The target is a ferrous iron transporter FeoA-like domain-containing protein from Pseudomonadota: MFGQQGLSHHVGHEPPTMSSPPVKGFPLMMADEGAHLRIVALHGGKGLTTRLTELGLNVGSEVRVLQRQGGGLLIARGESRIALGGGMAAKIQVAPLG

The starting design is a 94-residue helical minibinder: SEEDFDDLFNFEDFRRLVLYIQEKIKEYGEDYIEQIPYKKNFIKLVEDFIKRNSKKYGKFAGKFRKKINKAKSIAEYLKILKEFMREFLKEEEQ

Here is the predicted structure of the unmutated complex.
């Protein structure tokens, strides 16, 4: 639970046009081969974020799952192929692109 | 290659995955079960994790695998997973 202190300024029901706590995604490790996805959240610390940035993966990045192998995934980001272990894939939240 | 200093799907990742699903079911109700994308892959990931650890936890993992193969719903599946996690960690009452 995020433990937020009460609601201070709500003028009724606002559409979620900005990033908000409710994540509609799912862990990348669950995705099937051929899925087109967008990264919507990361559930790791600065170490994970740094490693993903070095791989060119950030929140908002679009990826495609190429293969599921050995508890990990091979994904494509544009023309780049990136191997992710199950640990990284488990900490990356994604949503379908279509 | 050796670019993976801690990139293996470990018990903490497994625990987080199960708790994430249970939290979503609690938040959105049982209807979330039908909204879980790629449910078969979720089940396979759990089974693969248990298989990779079967040599370390032998008959413990074997007993769990038999129970999970008989589960007829995601809710029953998650209950069995929670029992497995408790036994694996030895956290429940001494």
């Amino acid at each position: 639970m995020f433990g937020q202190q009460g609601l201070s300024h709500h003028v009724g029901h606002e559409p979620p046009t900005m990033s908000s706590p409710p994540v509609k995604g799912f862990p990348l490790m669950m995705a099937d081969e051929g899925a087109h996805l967008r990264i919507v959240a990361l559930h790791g610390g600065k170490g994970l974020t740094t490693r993903l940035t070095e791989l060119g993966l950030n929140v908002g990045s679009e990826v495609r799952v190429l293969q599921r192998q050995g508890g990990g995934l091979l994904i494509a980001r544009g023309e780049s192929r990136i191997a992710l272990g199950g640990g990284m894939a488990a900490k990356i939240q994604v949503a379908p692109l279509g | 290659s050796e670019e993976d200093f801690d990139d293996l799907f470990n018990f903490e990742d497994f625990r987080r995955l199960v708790l994430y699903i249970q939290e979503k079911i609690k938040e959105y109700g049982e209807d979330y079960i039908e909204q879980i994308p790629y449910k078969k892959n979720f089940i396979k990931l759990v089974e693969d994790f248990i298989k990779r650890n079967s040599k370390k936890y032998g008959k413990f993992a074997g007993k769990f695998r038999k129970k999970i193969n008989k589960a007829k719903s995601i809710a029953e599946y998650l209950k069995i997973l929670k029992e497995f996690m408790r036994e694996f960690l030895k956290e429940e009452e001494q």

The starting site spans the target's Gly25–Pro27 loop, its helical Met29 and Met30, and its Gly85–Lys91 stretch. Binder Tyr20 lies on the loop, binder Asn41, Phe42 and Leu45 cover the methionines, and binder Asp7, Phe9 and Asp13 meet the last stretch. Below, target residues are labelled as such, and all others belong to the binder. Each step is compared with the parent sequence, the best design up to that point. All structures and outcomes are computed and await testing by experiment.

## Step 1: Positions 13, 17, 37 and 42

Asp13→Asn + Leu17→Pro + Pro37→Phe + Phe42→Val is predicted to be harmful. In the parent sequence, Asp13 forms a salt bridge with target Lys91, while Pro37 and Phe42 rest on target Phe26 and Met30, respectively. The variant cannot be placed reliably. Losing the charge and putting proline inside helix 2 are both plausible causes.

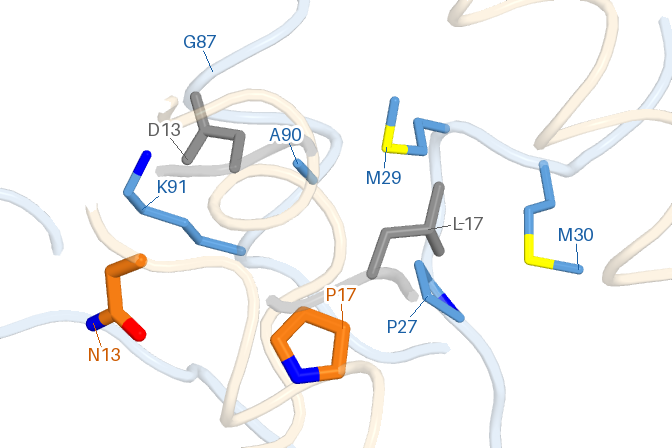
Asp13→Asn + Leu17→Pro is overlaid on the parent pose near target Pro27, Met30 and Lys91, with old side chains gray, new ones orange and target residues blue. Only one of the repeated predictions is pictured each time, with dashes for its possible hydrogen bonds; a bond that most other predictions lack is treated as absent in the text.

## Step 2: Positions 16, 23, 35 and 53

Arg16→Asn + Glu23→Arg + Gln35→Met + Asn53→Leu is predicted to be helpful, and all four swaps carry forward. Arg16, in helix 2, sits close to target Lys91, so a neutral asparagine may relieve repulsion between positive charges. None of the new residues holds a persistent target contact at this stage, and the gain cannot be assigned to any one.

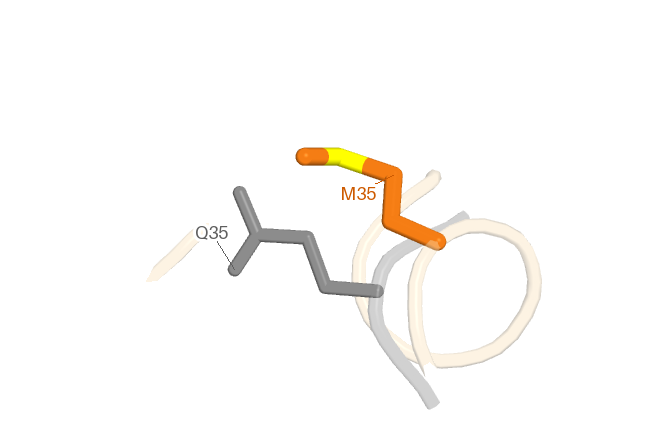
Gln35→Met is shown with the old binder overlaid on the new pose and no target residue near enough to draw.

## Step 3: Positions 3, 4 and 17

The prediction for Glu3→Arg + Asp4→Glu + Leu17→Gln is strongly harmful. Glu3 and Asp4, in helix 1, have no lasting target contact, whereas Leu17 lies against target Met30. A polar amide may suit that nonpolar surface poorly, although the variant gives no dependable pose to inspect.

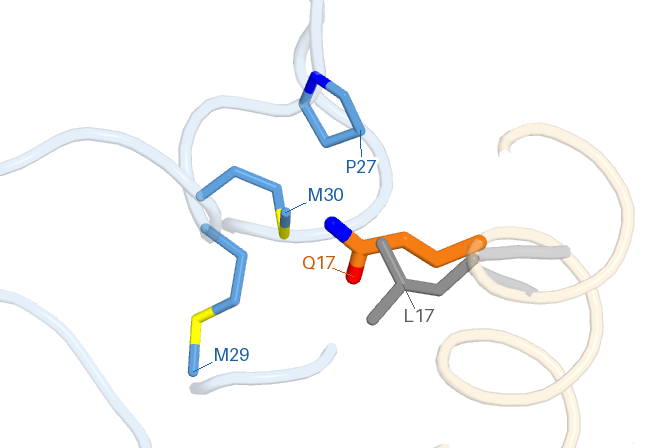
Leu17→Gln is overlaid on the parent pose beside target Pro27, Met29 and Met30.

## Step 4: Positions 5, 7, 8 and 45

Phe5→Gln + Asp7→Ser + Leu8→Val + Leu45→Gln is predicted to be very harmful. In the parent sequence, the Asp7 backbone hydrogen-bonds to the backbone of target Gly86 and Gly87, and Leu45 in helix 4 covers target Met29. The variant's placement is uncertain. Less hydrophobic cover for the methionine could contribute, as could disturbance of helix 1.

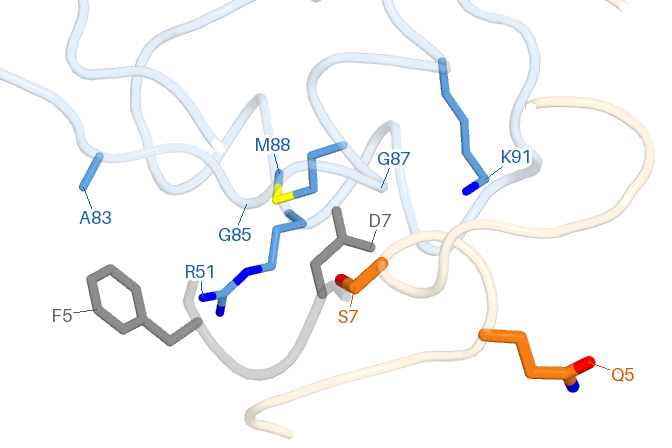
Asp7→Ser + Phe5→Gln appears with target Arg51, Gly85, Gly87 and Met88.

## Step 5: Positions 4, 17, 20 and 37

Together, Asp4→Glu + Leu17→Phe + Tyr20→Asn + Pro37→Leu are predicted to be strongly harmful. Before the swaps, Tyr20 hydrogen-bonds to the backbone of target Gly25 and lies against target Phe26 and Pro27. Leu17 meets target Met30, and Pro37 meets target Asp32. Asparagine probably cannot replace the tyrosine's reach and flat surface, but no reliable pose emerges to support this.

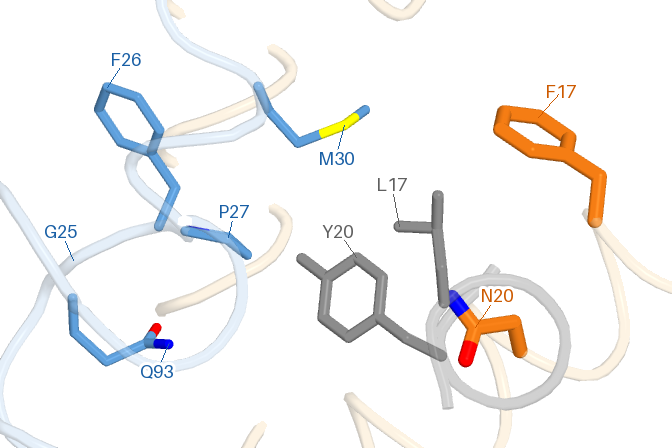
Tyr20→Asn + Leu17→Phe is shown with target Gly25, Phe26, Pro27 and Met30.

## Step 6: Position 8

Leu8→Lys alone is predicted to be harmful. Either residue only grazes target Gly87 from helix 1. The binder shifts, bringing Tyr38 against target Ala31 and Asp32, but these contacts do not explain the loss.

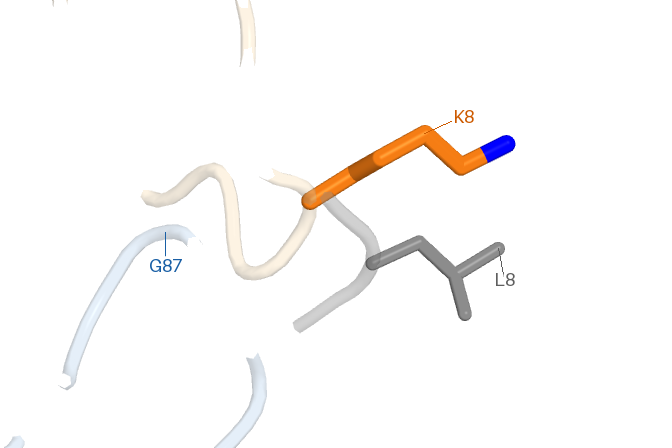
Leu8→Lys is shown beside target Gly87.

## Step 7: Position 24

Lys24→Asn is predicted to be very helpful and enters the parent sequence. The lysine, in helix 2, only brushes target Lys24 and Gly25, while asparagine hydrogen-bonds to the backbone of target Gly25. The binder repositions, so that Tyr20 bonds to the backbone of target Val23 and meets target Gln93, and Arg23 reaches target Met18. Leu17 and Tyr38 both leave target Met30.

A short amide appears well suited to this loop, where backbone groups are available for hydrogen bonding. Removing a positive charge near target Lys24 may also help.

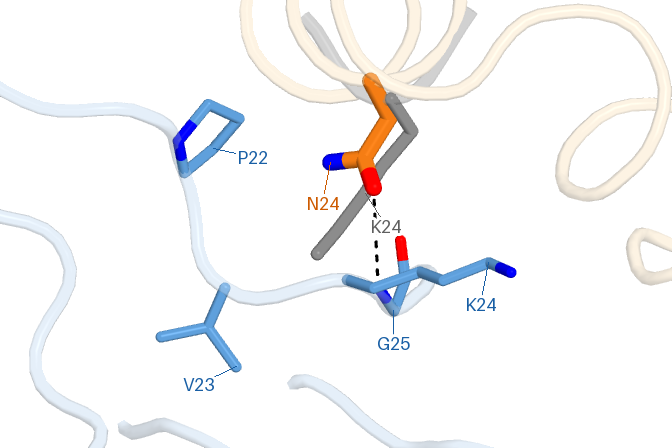
Lys24→Asn is shown along target Pro22–Gly25, with the old binder overlaid on the new pose.

## Step 8: Positions 5, 24, 27 and 36

A strongly harmful effect is predicted for Phe5→Glu + Asn24→Phe + Glu27→Tyr + Ile36→Leu. Phe24 lacks the hydrogen bond to target Gly25 and only skims target Val23. Position 5 loses target Met88 and position 36 loses target Phe26, while Tyr27 stays on target Pro21 and Pro22. Tyr32 also loses its bond to target Gly25, suggesting that a looser hold on the loop is part of the cost.

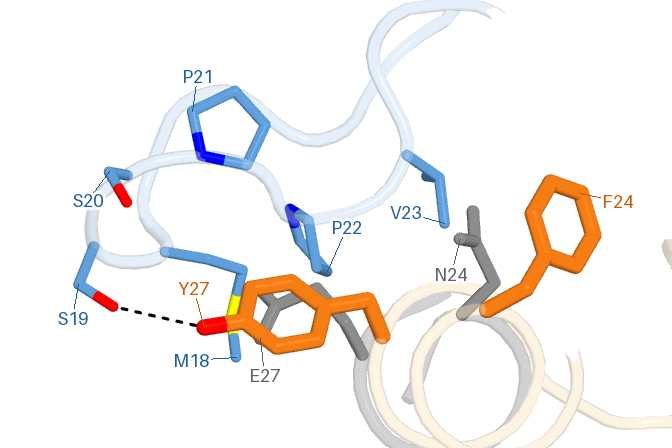
Asn24→Phe + Glu27→Tyr is shown near target Pro21, Pro22 and Val23, with the old binder overlaid on the new pose.

## Step 9: Position 38

Tyr38→Ser is predicted to be harmless but brings no clear gain, so the parent sequence stays. This loop tyrosine has only marginal contact with target Met30, and serine has no stable partner. Elsewhere, Tyr20 gains a bond to the backbone of target Gly25 as Asp7 loses its bonds to target Gly85 and Gly86. The ring at position 38 seems dispensable in this pose.

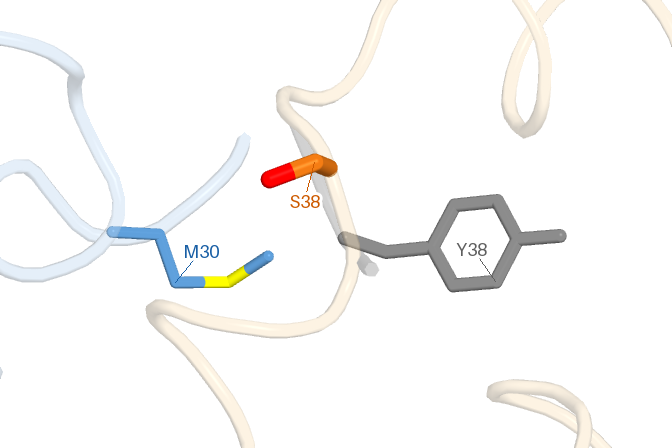
Tyr38→Ser appears next to target Met30.

## Step 10: Positions 6, 8 and 42

Asp6→Leu + Leu8→Tyr + Phe42→Asn is predicted to be very harmful. Positions 6 and 8 remain at the fringe of the interface, while their neighbour Asp7 loses contact with target Gly85 and Met88. Asn42 still meets target Met30, but a small polar group probably covers methionine less well than an aromatic ring does. The individual effects remain unresolved.

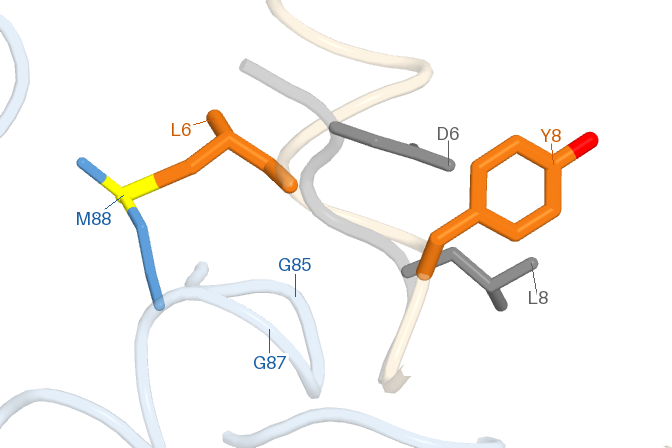
Leu8→Tyr + Asp6→Leu is shown with target Gly85, Gly87 and Met88.

## Step 11: Position 21

The single swap Ile21→Tyr is predicted to be strongly harmful. Both residues contact target Met30 from helix 2. Leu17, Tyr20 and Tyr38 gain contacts, but Arg23 leaves target Met18 and Pro22, and Asp7 loses its bond to target Gly85. The larger ring may alter how the helix sits, at a cost the added contacts do not repay.

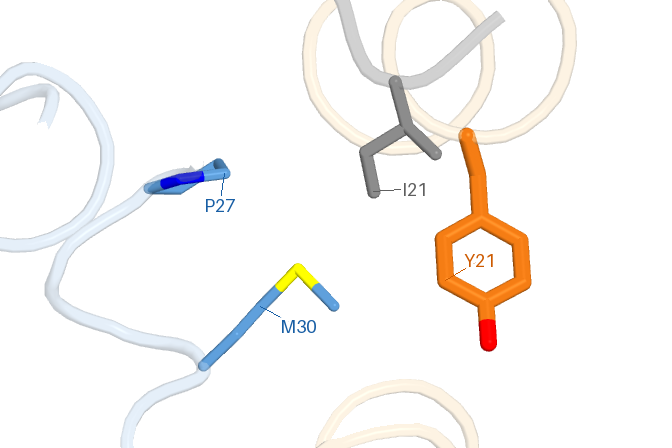
Ile21→Tyr is shown beside target Pro27 and Met30.

## Step 12: Position 24

Asn24→Gln is predicted to be very harmful. Glutamine keeps the amide and adds just one methylene, yet the hydrogen bond to target Gly25 disappears. The binder moves, and Tyr20 loses its bond to target Val23. Taken with the lysine and phenylalanine variants, this suggests that the position needs a hydrogen-bonding group on a short side chain.

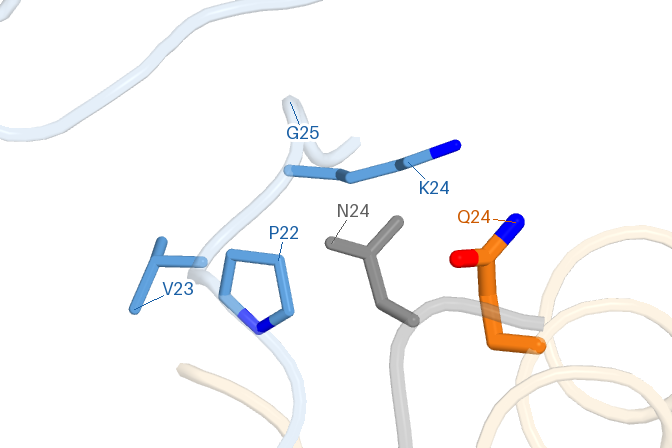
Asn24→Gln appears alongside target Pro22–Gly25.

## Step 13: Positions 5, 17, 20 and 32

For Phe5→Tyr + Leu17→Ile + Tyr20→Asn + Tyr32→Leu, the predicted effect is strongly harmful. Tyr20 lies across the target loop and reaches target His43 and Gln93, whereas Asn20 scarcely reaches target Pro27. Leu32, in helix 3, has no hydroxyl and loses the tyrosine's bond to target Gly25. Tyr5 adds contacts around target Leu48, and Ile17 adds target Ala90, but these apparently cannot offset the losses along the loop.

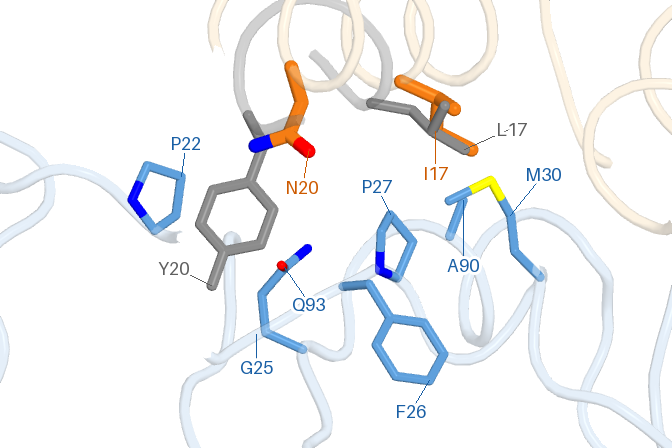
Tyr20→Asn + Leu17→Ile is shown with target Gly25, Pro27, Ala90 and Gln93.

## Step 14: Positions 8, 38 and 77

Leu8→Tyr + Tyr38→Ser + Tyr77→Leu is predicted to be helpful, and the variant becomes the parent sequence. Position 8 trades a glancing contact with target Gly87 for one with target Lys91, and neither Ser38 nor Leu77, in helix 5, engages the target.

The contact gains lie elsewhere. Asn24 bonds to the backbone of target Val23, Tyr20 bonds to that of target Gly25, and Asp13 settles against target Lys91, while Asp7 releases target Gly85 and Gly86. Because Tyr38→Ser alone is neutral, the benefit probably involves at least one of the other swaps, acting indirectly.

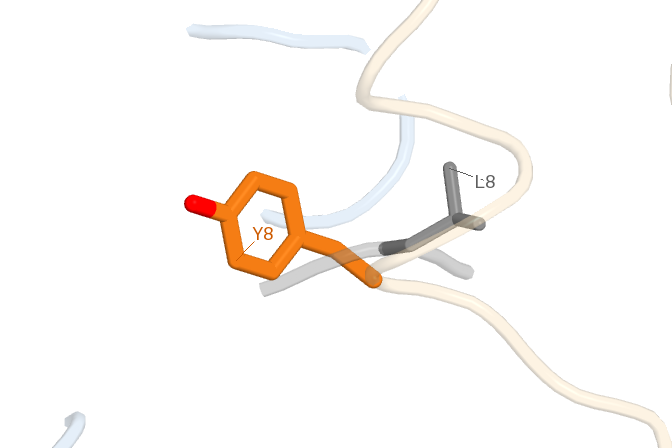
Leu8→Tyr is shown with the old binder overlaid on the new pose and no target residue within drawing range.

## Step 15: Positions 8, 32, 35 and 41

Tyr8→Glu + Tyr32→Met + Met35→Tyr + Asn41→Val is predicted to be very harmful. Met35 fits among target Lys24, Gly25, Phe26 and Pro96, and the more rigid tyrosine keeps none of these contacts. Met32 meets target Met18 in place of the bond to target Gly25. Val41 still touches target Met30 and Asp32 but lacks the asparagine's hydrogen bonds to them, and Glu8 stays peripheral. The pose moves, and any of these losses could contribute.

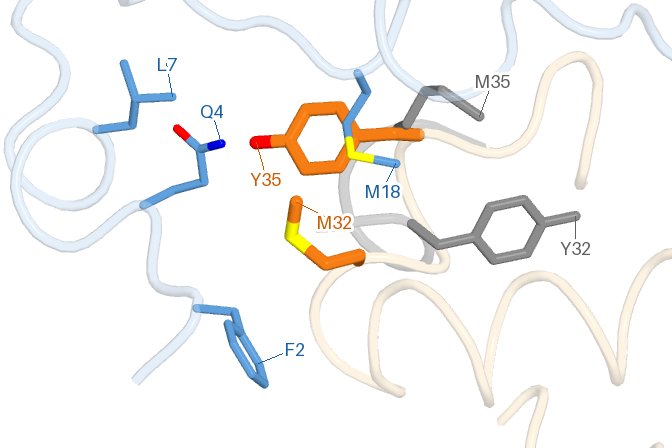
Met35→Tyr + Tyr32→Met is shown near target Phe2, Gln4, Leu7 and Met18, with the old binder overlaid on the new pose.

## Step 16: Position 20

On its own, Tyr20→Leu is predicted to be harmful. In a shifted pose, leucine lies against target Pro27, His43 and Gln93, but the hydrogen bonds to target Val23 and Gly25 are gone. Nonpolar packing thus seems to supply only part of the tyrosine's contribution, and the asparagine variants are consistent with a need for both reach and a polar tip.

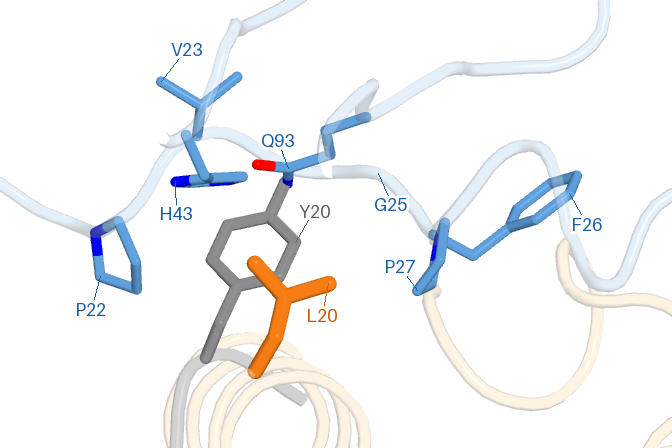
Tyr20→Leu appears with target Val23, Gly25, Pro27, His43 and Gln93.

## The resulting design

The best design is the one from step 14, and it is predicted to be far better than the start: SEEDFDDYFNFEDFRNLVLYIQRNIKEYGEDYIEMIPSKKNFIKLVEDFIKRLSKKYGKFAGKFRKKINKAKSIAELLKILKEFMREFLKEEEQ

It carries Leu8→Tyr + Arg16→Asn + Glu23→Arg + Lys24→Asn + Gln35→Met + Tyr38→Ser + Asn53→Leu + Tyr77→Leu, and its interface is modelled with confidence.

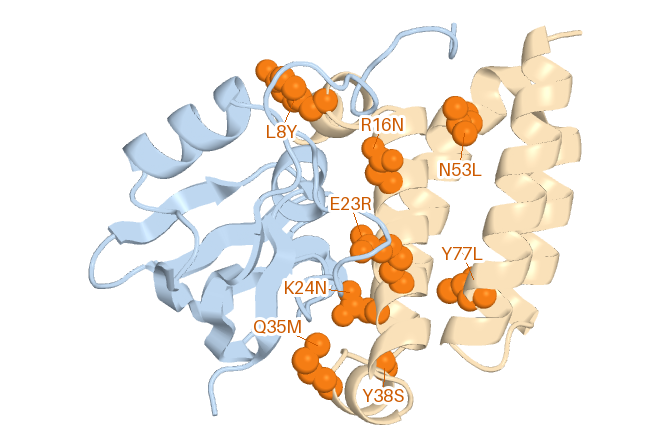
The whole final complex is shown with the target pale blue, the binder pale orange and side chains that differ from the start as orange spheres.

## What this target favors

The predictions favor a binder that hydrogen-bonds to the backbone of the target's Pro22–Gly25 loop segment and covers the nonpolar surface beside it. Single swaps give the clearest support for a short amide at position 24, tyrosine at 20, and isoleucine over the larger tyrosine at 21.

Contacts and combined swaps support the rest less directly. Tyr28 and Tyr32 add bonds to the loop backbone, flexible Met35 lies against target Phe26, and the Asn41 amide suits the edge formed by target Met30 and Asp32. Hydrophobic Leu17, Phe42 and Leu45 cover target Pro27, Met30 and Met29, respectively. Near target Lys91, the favored pattern is an acid at position 13 and no positive charge at 16.

The predictions disfavor longer side chains at 24, loss of the tyrosine at 20, lysine at 8 and, more tentatively, polar replacements for the hydrophobic residues over the target's methionines. Position 38 tolerates a small side chain once the binder engages the loop through Asn24.